The target was a toxin of the PemK/MazF family, from a type II toxin-antitoxin system of Mucilaginibacter sp. Its binding site spanned strands and loops, mixing lysines and arginines with small polar residues and exposed hydrophobic side chains.

Target sequence: METLKRFDIWIADMNPPLGSEPGKIRPVVIVQSDVLHRFNFPATIVCPISSQQKGVSKIRISIERTVLNGLKRNSSILIDQITAIDLSRLRERIGFLEAEYRQPLCESLFEILDLANTD

Starting antibody Fv: VH: QVQLVQSGAEVKKPGASVKVSCKASGYTFTDYAMNWVRQATGQGLEWMGGMGDDDYGTGYAQKFQGRVTMTTNTAISTAYMELSSLRSEDTAVYYCVRESHPDDDDYYLFWFDPWGQGTLVTVSS VL: QSVLTQPPSASGTPGQRVTISCSGSSSKVRIRSFSWYQQLPGTAPKLLIYSADFRPSGVPDRFSGSKSGTSASLAIGGLQSEDEADYYCAAEAVSDTMYYVFGGGTRLTVL

Backbone model:
Amino acid sequence: METLKRFDIWIADMNPPLGSEPGKIRPVVIVQSDVLHRFNFPATIVCPISSQQKGVSKIRISIERTVLNGLKRNSSILIDQITAIDLSRLRERIGFLEAEYRQPLCESLFEILDLANTD
Amino acid sequence: QVQLVQSGAEVKKPGASVKVSCKASGYTFTDYAMNWVRQATGQGLEWMGGMGDDDYGTGYAQKFQGRVTMTTNTAISTAYMELSSLRSEDTAVYYCVRESHPDDDDYYLFWFDPWGQGTLVTVSS
Amino acid sequence: QSVLTQPPSASGTPGQRVTISCSGSSSKVRIRSFSWYQQLPGTAPKLLIYSADFRPSGVPDRFSGSKSGTSASLAIGGLQSEDEADYYCAAEAVSDTMYYVFGGGTRLTVL
């Protein structure tokens, strides 16, 4: 398996879903730090990408498909569905998240995880 | 049963055009892109292009840009491939094929299934 | 100079295991989403494997696929006389556009 890179986009097997998880075989964006990827951990942290849950909100980042990100349809990053997955679920790297989306993604994660607040 | 039924064999002269039809049944026609693949006698498969909705990102192979036009008539679930300025090397069997995917949200996995029966186009003087 | 390279032929005897390779050969084009097709004489191709190693319903489990880097492999275990056919790999190719390519095909003979 290629070394994982933060902000790369991979096809992942998210089946079977539990509860409200999106499941399916779908794109995910790697959000885990590259520092951790160098330690050969058996898992990484991702946000799923969906073409069905479009729209703009605090928990959705809209992405236009491009050759660089490898998406076949305009989609959204599902911020609130951030999860750890076993590396065996990763099937194929299809591209990377363009720089213009990275700051919004990080800001949204910071906000929904309430990282400014230790109480 | 999902089926793709193509129009019959054609004989054309160099410089002419041919339009092959592909009638689909057994599925919702607009849910899947249609692709065209050709095979010259004794040769391999060659992707020519495909057509889907605006979000699907299909187009024509570079080799055929300017000579091929792919269209649909959704009212009768039929796809068309028209190839112009025919040459003898265009003699081939032309297949339509559905670009399938697991479900609505898994559009990132694909395969070519089913295939039409093929349409022989012969270009000779 | 095809983007996907297959050996032009392969052979085996009934009961053996045969593998067919498919090598991506262009530094200017990313290759992904490998699939495999069987073409019996005088017929349209039939899907065997998609996404490198997924087998659709109705395809015998003696057909399997794998991927390593920019290359894919089709394995046929328990070879049978009806497996004599042409085999094609296909993939997405990504450059300044996304398009599809086929390998040149491998003619499998069952001796």

Heavy and light chain residues carry the prefixes H: and L:, target residues carry none, and numbering runs sequentially along each chain. Every structure and outcome here was computed, and none was measured. Each trial was made on the best design so far, the incumbent, and compared with it.

Trial 1 combined F to L at position H:112 with D to G at position H:113, both in CDR-H3. The modelled interaction got much stronger, and the variant became the incumbent. Neither position touched the target steadily, before or after. Elsewhere, H:D55 gained a hydrogen bond to the N74 backbone and H:Y56 settled against R65 and K72, while L:R32 and L:Y100 lost hydrogen bonds to the I94 backbone and K72, respectively. The benefit was probably indirect, perhaps through loop shape, and could not be assigned to either substitution.

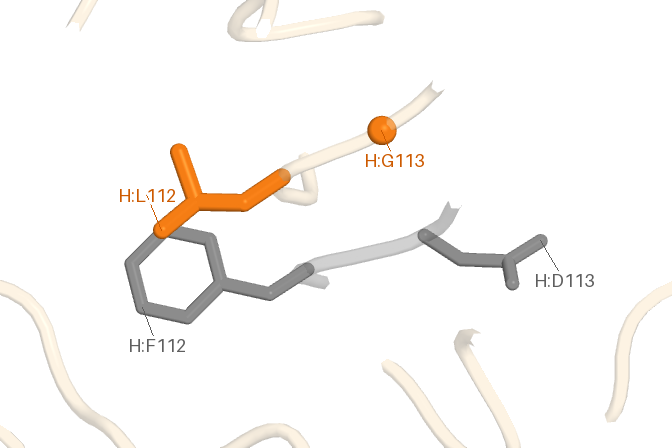
F to L at H:112 and D to G at H:113, with no target residue near enough to draw; close-ups show old side chains in gray, new ones in orange and target residues in blue. The close-ups each come from a single predicted structure, whose polar contacts are dashed; a bond that most other predictions lack is treated as absent in the text.

Trial 2 changed F to Y at position H:110 in CDR-H3. This was expected to help, and it was carried forward. Both rings lay against K72, so the immediate contacts did not explain the gain. In later models the tyrosine hydrogen-bonded to R73, suggesting that its hydroxyl suited these polar surroundings.

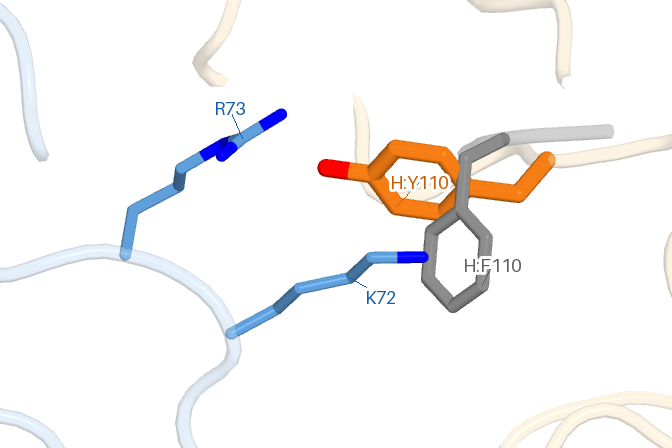
F to Y at H:110, with target K72 and R73.

Trial 3 paired D to E at position H:106 in CDR-H3 with V to T at position L:29 in CDR-L1. The modelled interaction strengthened, and both substitutions joined the incumbent. Like the aspartate, the glutamate formed a salt bridge with R26 and hydrogen bonds to S50, S51 and the backbone of S51 and Q52. It gave up a salt bridge to K24 but still packed there. Neither residue at L:29 made steady contact. Glutamate's longer reach may have eased the fit, but the contacts showed no obvious gain, and neither substitution was isolated.

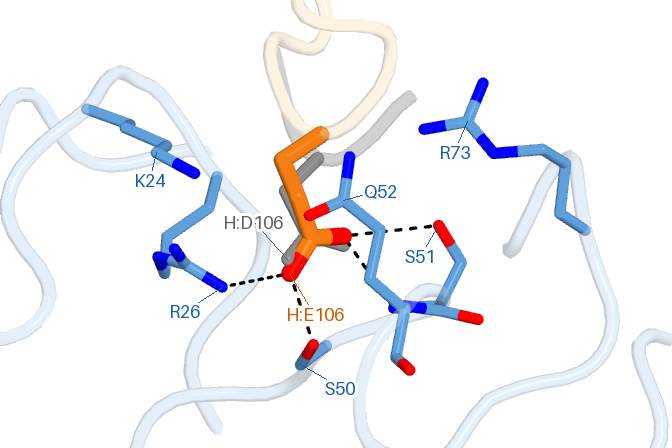
D to E at H:106, with target K24, R26, S50, S51, Q52 and R73.

Trial 4 made Y to W at position H:56 in CDR-H2 and Y to L at position H:108 in CDR-H3. The pair was expected to hurt greatly and was dropped. Tryptophan kept the packing on R65 and K72. H:Y108 had rested against I11, P27, K72 and R73 and hydrogen-bonded to the backbone of I25, K72 and R73, whereas leucine only packed on I11 and I94. Losing a broad ring with a polar tip seemed the likelier cause, although tryptophan could have contributed.

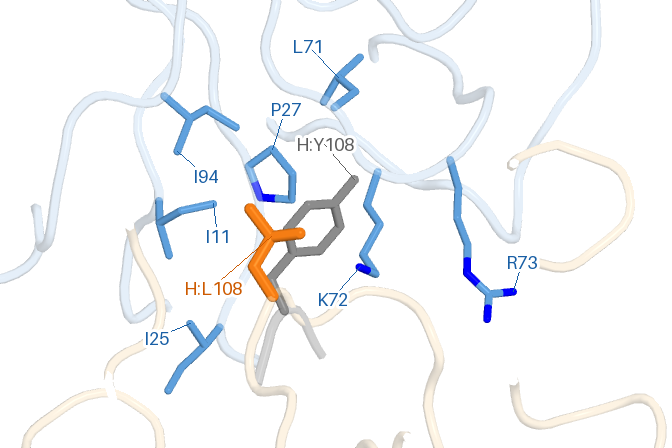
Y to L at H:108, with target I11, I25, P27, L71, K72, R73 and I94.

Trial 5 introduced E to D at position H:99 in CDR-H3 and S to L at position L:95 in CDR-L3. The modelled interaction became far weaker, so the incumbent stayed. H:E99 had formed a salt bridge with K72, and the backbone of L:S95 had hydrogen-bonded to R65. Neither replacement held a steady contact, and the pose shifted. Aspartate may have been too short to reach K72, or the bulkier leucine may have displaced its loop.

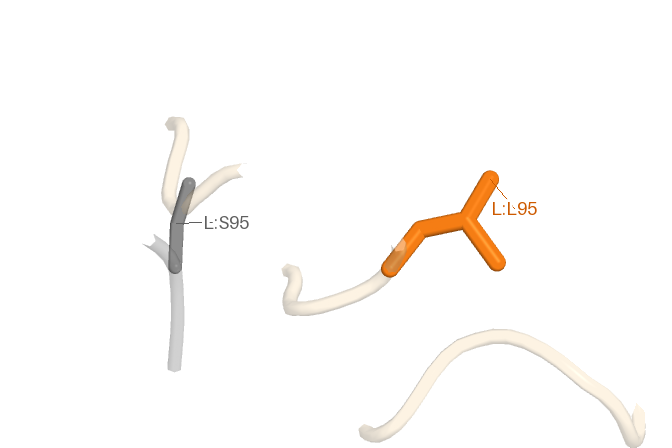
S to L at L:95, with the old binder laid onto the new pose and no target residue near enough to draw.

Trial 6 tested R to Y at position L:30 in CDR-L1 with D to P at position L:53 in CDR-L2. These were expected to hurt badly and were discarded. L:R30 had hydrogen-bonded to the backbone of V67 and I94 and packed on I94 and G95, while L:D53 had formed a salt bridge with R91. The variant could not be placed reliably, leaving its contacts unknown. Tyrosine lacks arginine's flexible spread of hydrogen-bond donors, and proline removes the charge and constrains the backbone, so either could have been responsible.

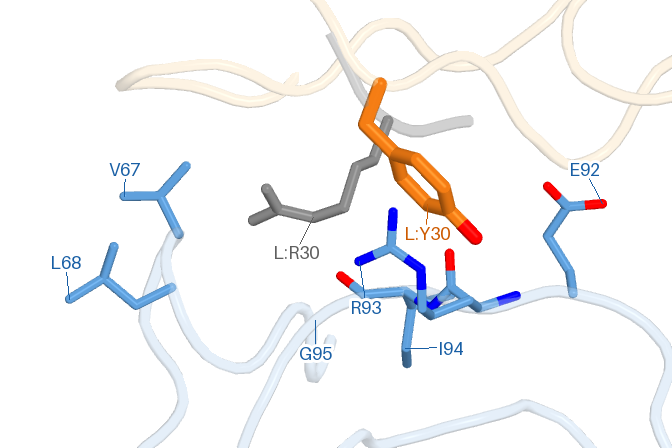
R to Y at L:30, laid onto the earlier design's pose, with target V67, L68, E92, R93, I94 and G95.

Trial 7 made E to D at position H:106 and Y to F at position H:110, restoring the starting residues. The modelled interaction weakened sharply, and the incumbent held. Aspartate kept the R26 salt bridge and the bonds to S50 and S51, but lacked glutamate's contacts with K24 and Q52. Phenylalanine still packed on K72 but lost the hydrogen bond to R73. This agreed with the earlier gains, without showing how the cost was divided.

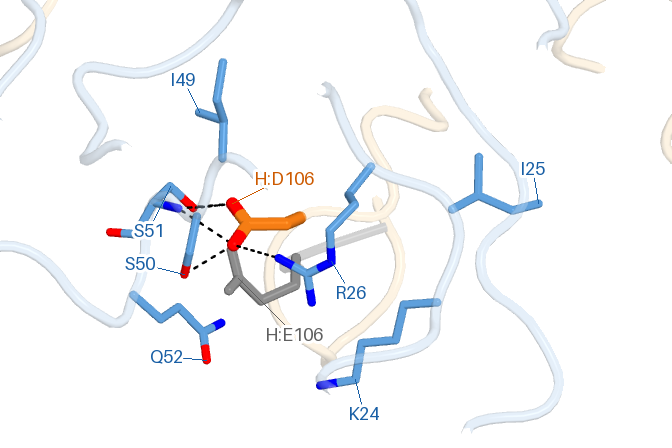
E to D at H:106, with target K24, I25, R26, I49, S50, S51 and Q52.

Trial 8 changed only E to H at position H:106. The substitution was expected to hurt and was not kept. Histidine merely packed on K24, losing the R26 salt bridge and the hydrogen bonds around S50, S51 and Q52. Nearby, H:D104 lost its hold on K24 and Q52. A mostly neutral ring apparently could not replace a carboxylate among these donors.

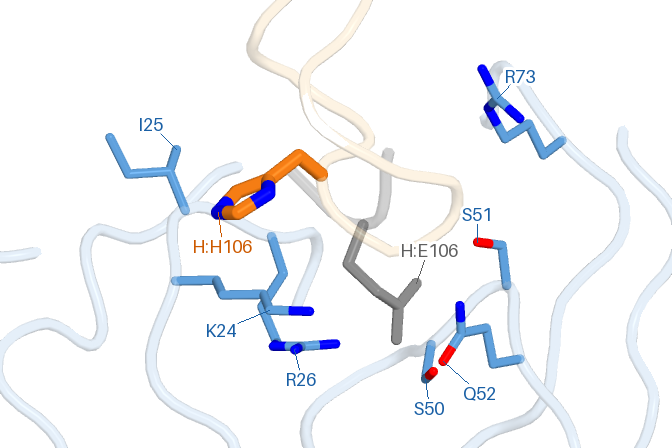
E to H at H:106, with target K24, I25, R26, S50, S51, Q52 and R73.

Trial 9 combined D to Y at position L:53 with V to A at position L:94 in CDR-L3. The modelled interaction got much weaker, and both were rejected. Tyrosine lost the R91 salt bridge and found no steady partner. Valine had covered V67, G70 and I94, whereas the smaller alanine only grazed V67 and G70. H:Y108 also lost hydrogen bonds to the backbone of I25 and K72. Lost charge pairing and reduced hydrophobic cover were both plausible causes.

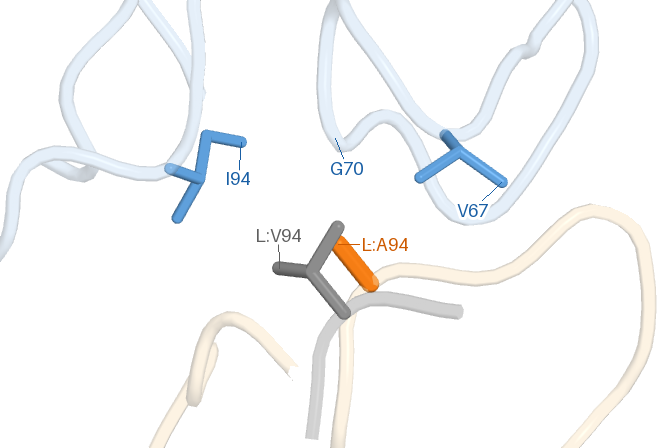
V to A at L:94, with target V67, G70 and I94.

Trial 10 paired E to K at position H:106 with Y to S at position H:110. Together they were expected to hurt considerably, and the incumbent remained. Lysine put a positive charge beside R26, presumably turning attraction into repulsion, and lost glutamate's hydrogen bonds. Serine hydrogen-bonded to K72, but gave up the ring's packing there and the bond to R73. Either change could have been costly.

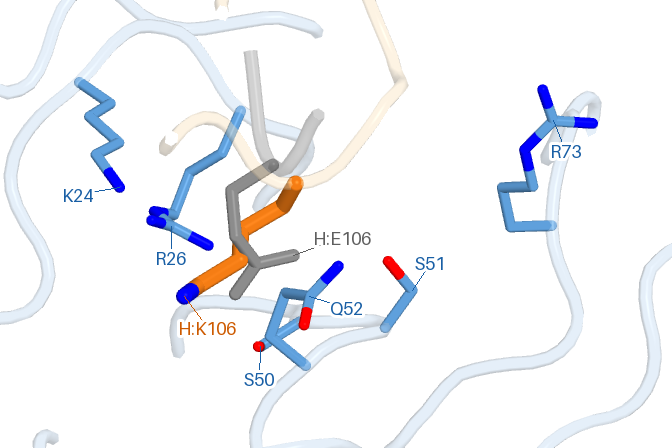
E to K at H:106, with target K24, R26, S50, S51, Q52 and R73.

Trial 11 made Y to W at position H:56 and E to T at position H:106. A far weaker modelled interaction followed, and the variant was set aside. Tryptophan kept its packing and added a hydrogen bond to the K72 backbone, but threonine touched only K24. H:D105 took over contacts with R26 and S50, and H:D103 paired with K24, without rescuing the design. The missing glutamate was a likely cause, though tryptophan, never tested alone, could not be cleared.

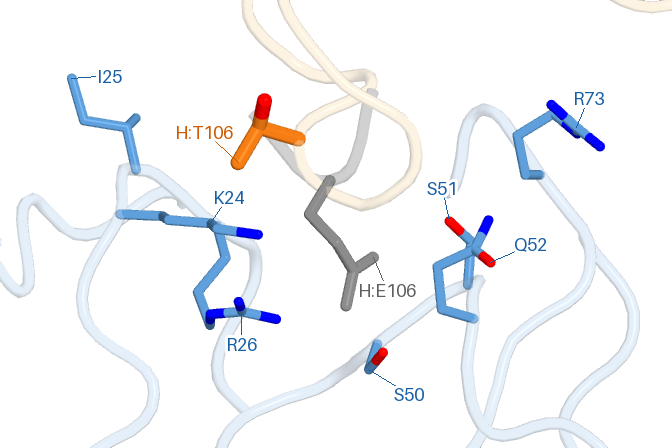
E to T at H:106, with target K24, I25, R26, S50, S51, Q52 and R73.

Trial 12 changed D to S at position L:53. This was expected to hurt, so aspartate stayed. The R91 salt bridge gave way to a glancing contact, and H:E106 and H:D104 lost hydrogen bonds to S51 and Q52, respectively. Since serine is also small and polar, the negative charge was probably what mattered, consistent with the tyrosine and proline variants.

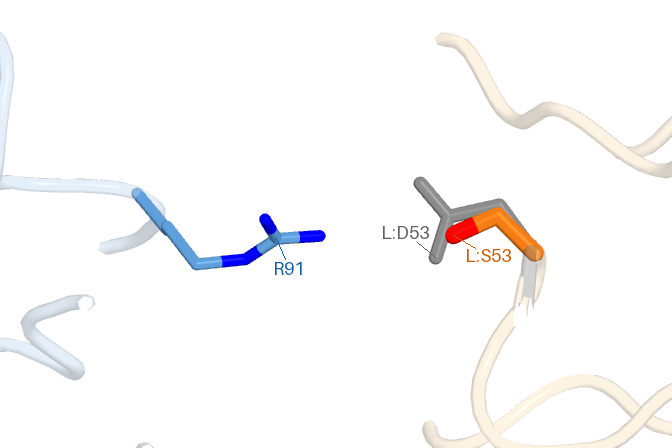
D to S at L:53, with the old binder laid onto the new pose and target R91 drawn.

Trial 13 tested E to N at position H:106. The modelled interaction got weaker, leaving the incumbent unchanged. Asparagine only brushed I25, with none of glutamate's bonds to R26 or the S50 to Q52 stretch, and H:D104 again lost its K24 salt bridge. Hydrogen-bonding ability alone seemed insufficient, as only the acidic residues tried here engaged both R26 and the serines.

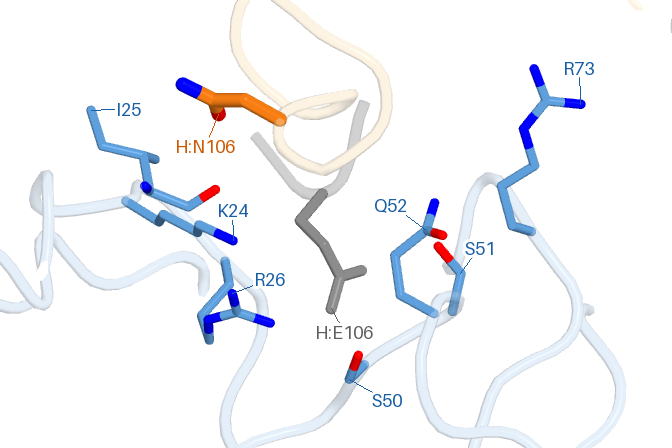
E to N at H:106, with target K24, I25, R26, S50, S51, Q52 and R73.

Trial 14 combined I to P at position L:31 in CDR-L1 with E to M at position L:92 in CDR-L3. The pair was expected to hurt severely and was not adopted. L:I31 had only skimmed the target's E92 and I94, whereas L:E92 had packed against K72 and formed a salt bridge with it. No dependable pose emerged for the variant. Methionine removed a charge partner for K72, and proline may have distorted the loop carrying L:R30 and L:R32, but their effects could not be separated.

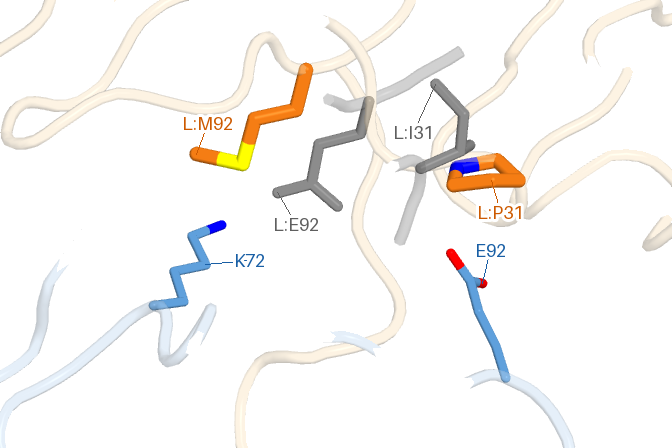
E to M at L:92 and I to P at L:31, with target K72 and E92.

The best design overall came from trial 3 and carried H:E106, H:Y110, H:L112, H:G113 and L:T29. Its modelled interaction was much stronger than the starting design's, and its interface was predicted with confidence.

Final design: VH: QVQLVQSGAEVKKPGASVKVSCKASGYTFTDYAMNWVRQATGQGLEWMGGMGDDDYGTGYAQKFQGRVTMTTNTAISTAYMELSSLRSEDTAVYYCVRESHPDDDEYYLYWLGPWGQGTLVTVSS VL: QSVLTQPPSASGTPGQRVTISCSGSSSKTRIRSFSWYQQLPGTAPKLLIYSADFRPSGVPDRFSGSKSGTSASLAIGGLQSEDEADYYCAAEAVSDTMYYVFGGGTRLTVL

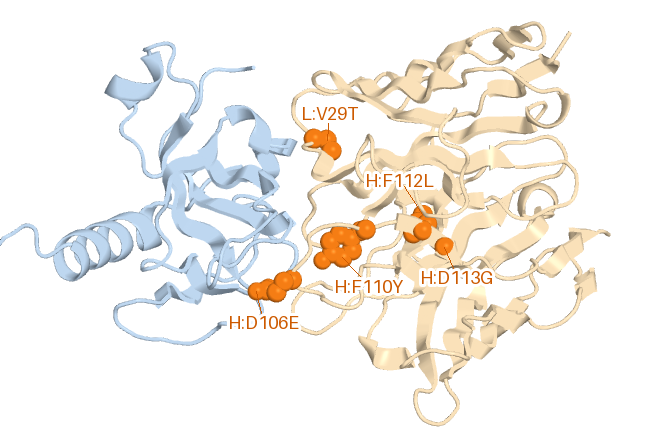
The whole final complex, with the target in pale blue, the binder in pale orange and side chains that differ from the start as orange spheres.

The predictions favored a binder that met this target's basic residues with well-placed acids. Single substitutions supported an acid at H:106, preferably glutamate, facing R26 and S50 to Q52, and aspartate at L:53 facing R91. They also favored tyrosine over phenylalanine at H:110, beside K72 and R73.

Paired substitutions gave less certain support to glutamates at H:99 and L:92 around K72, tyrosine at H:108 across I11, P27, K72 and R73, valine at L:94 over V67, G70 and I94, and arginine at L:30 against the target backbone. H:L112 and H:G113 were favored together despite making no steady contact. The predictions argued against neutralizing the acids at H:106 and L:53 and, more tentatively, against placing a positive charge near R26, shrinking the packing side chains or putting proline at L:31 or L:53.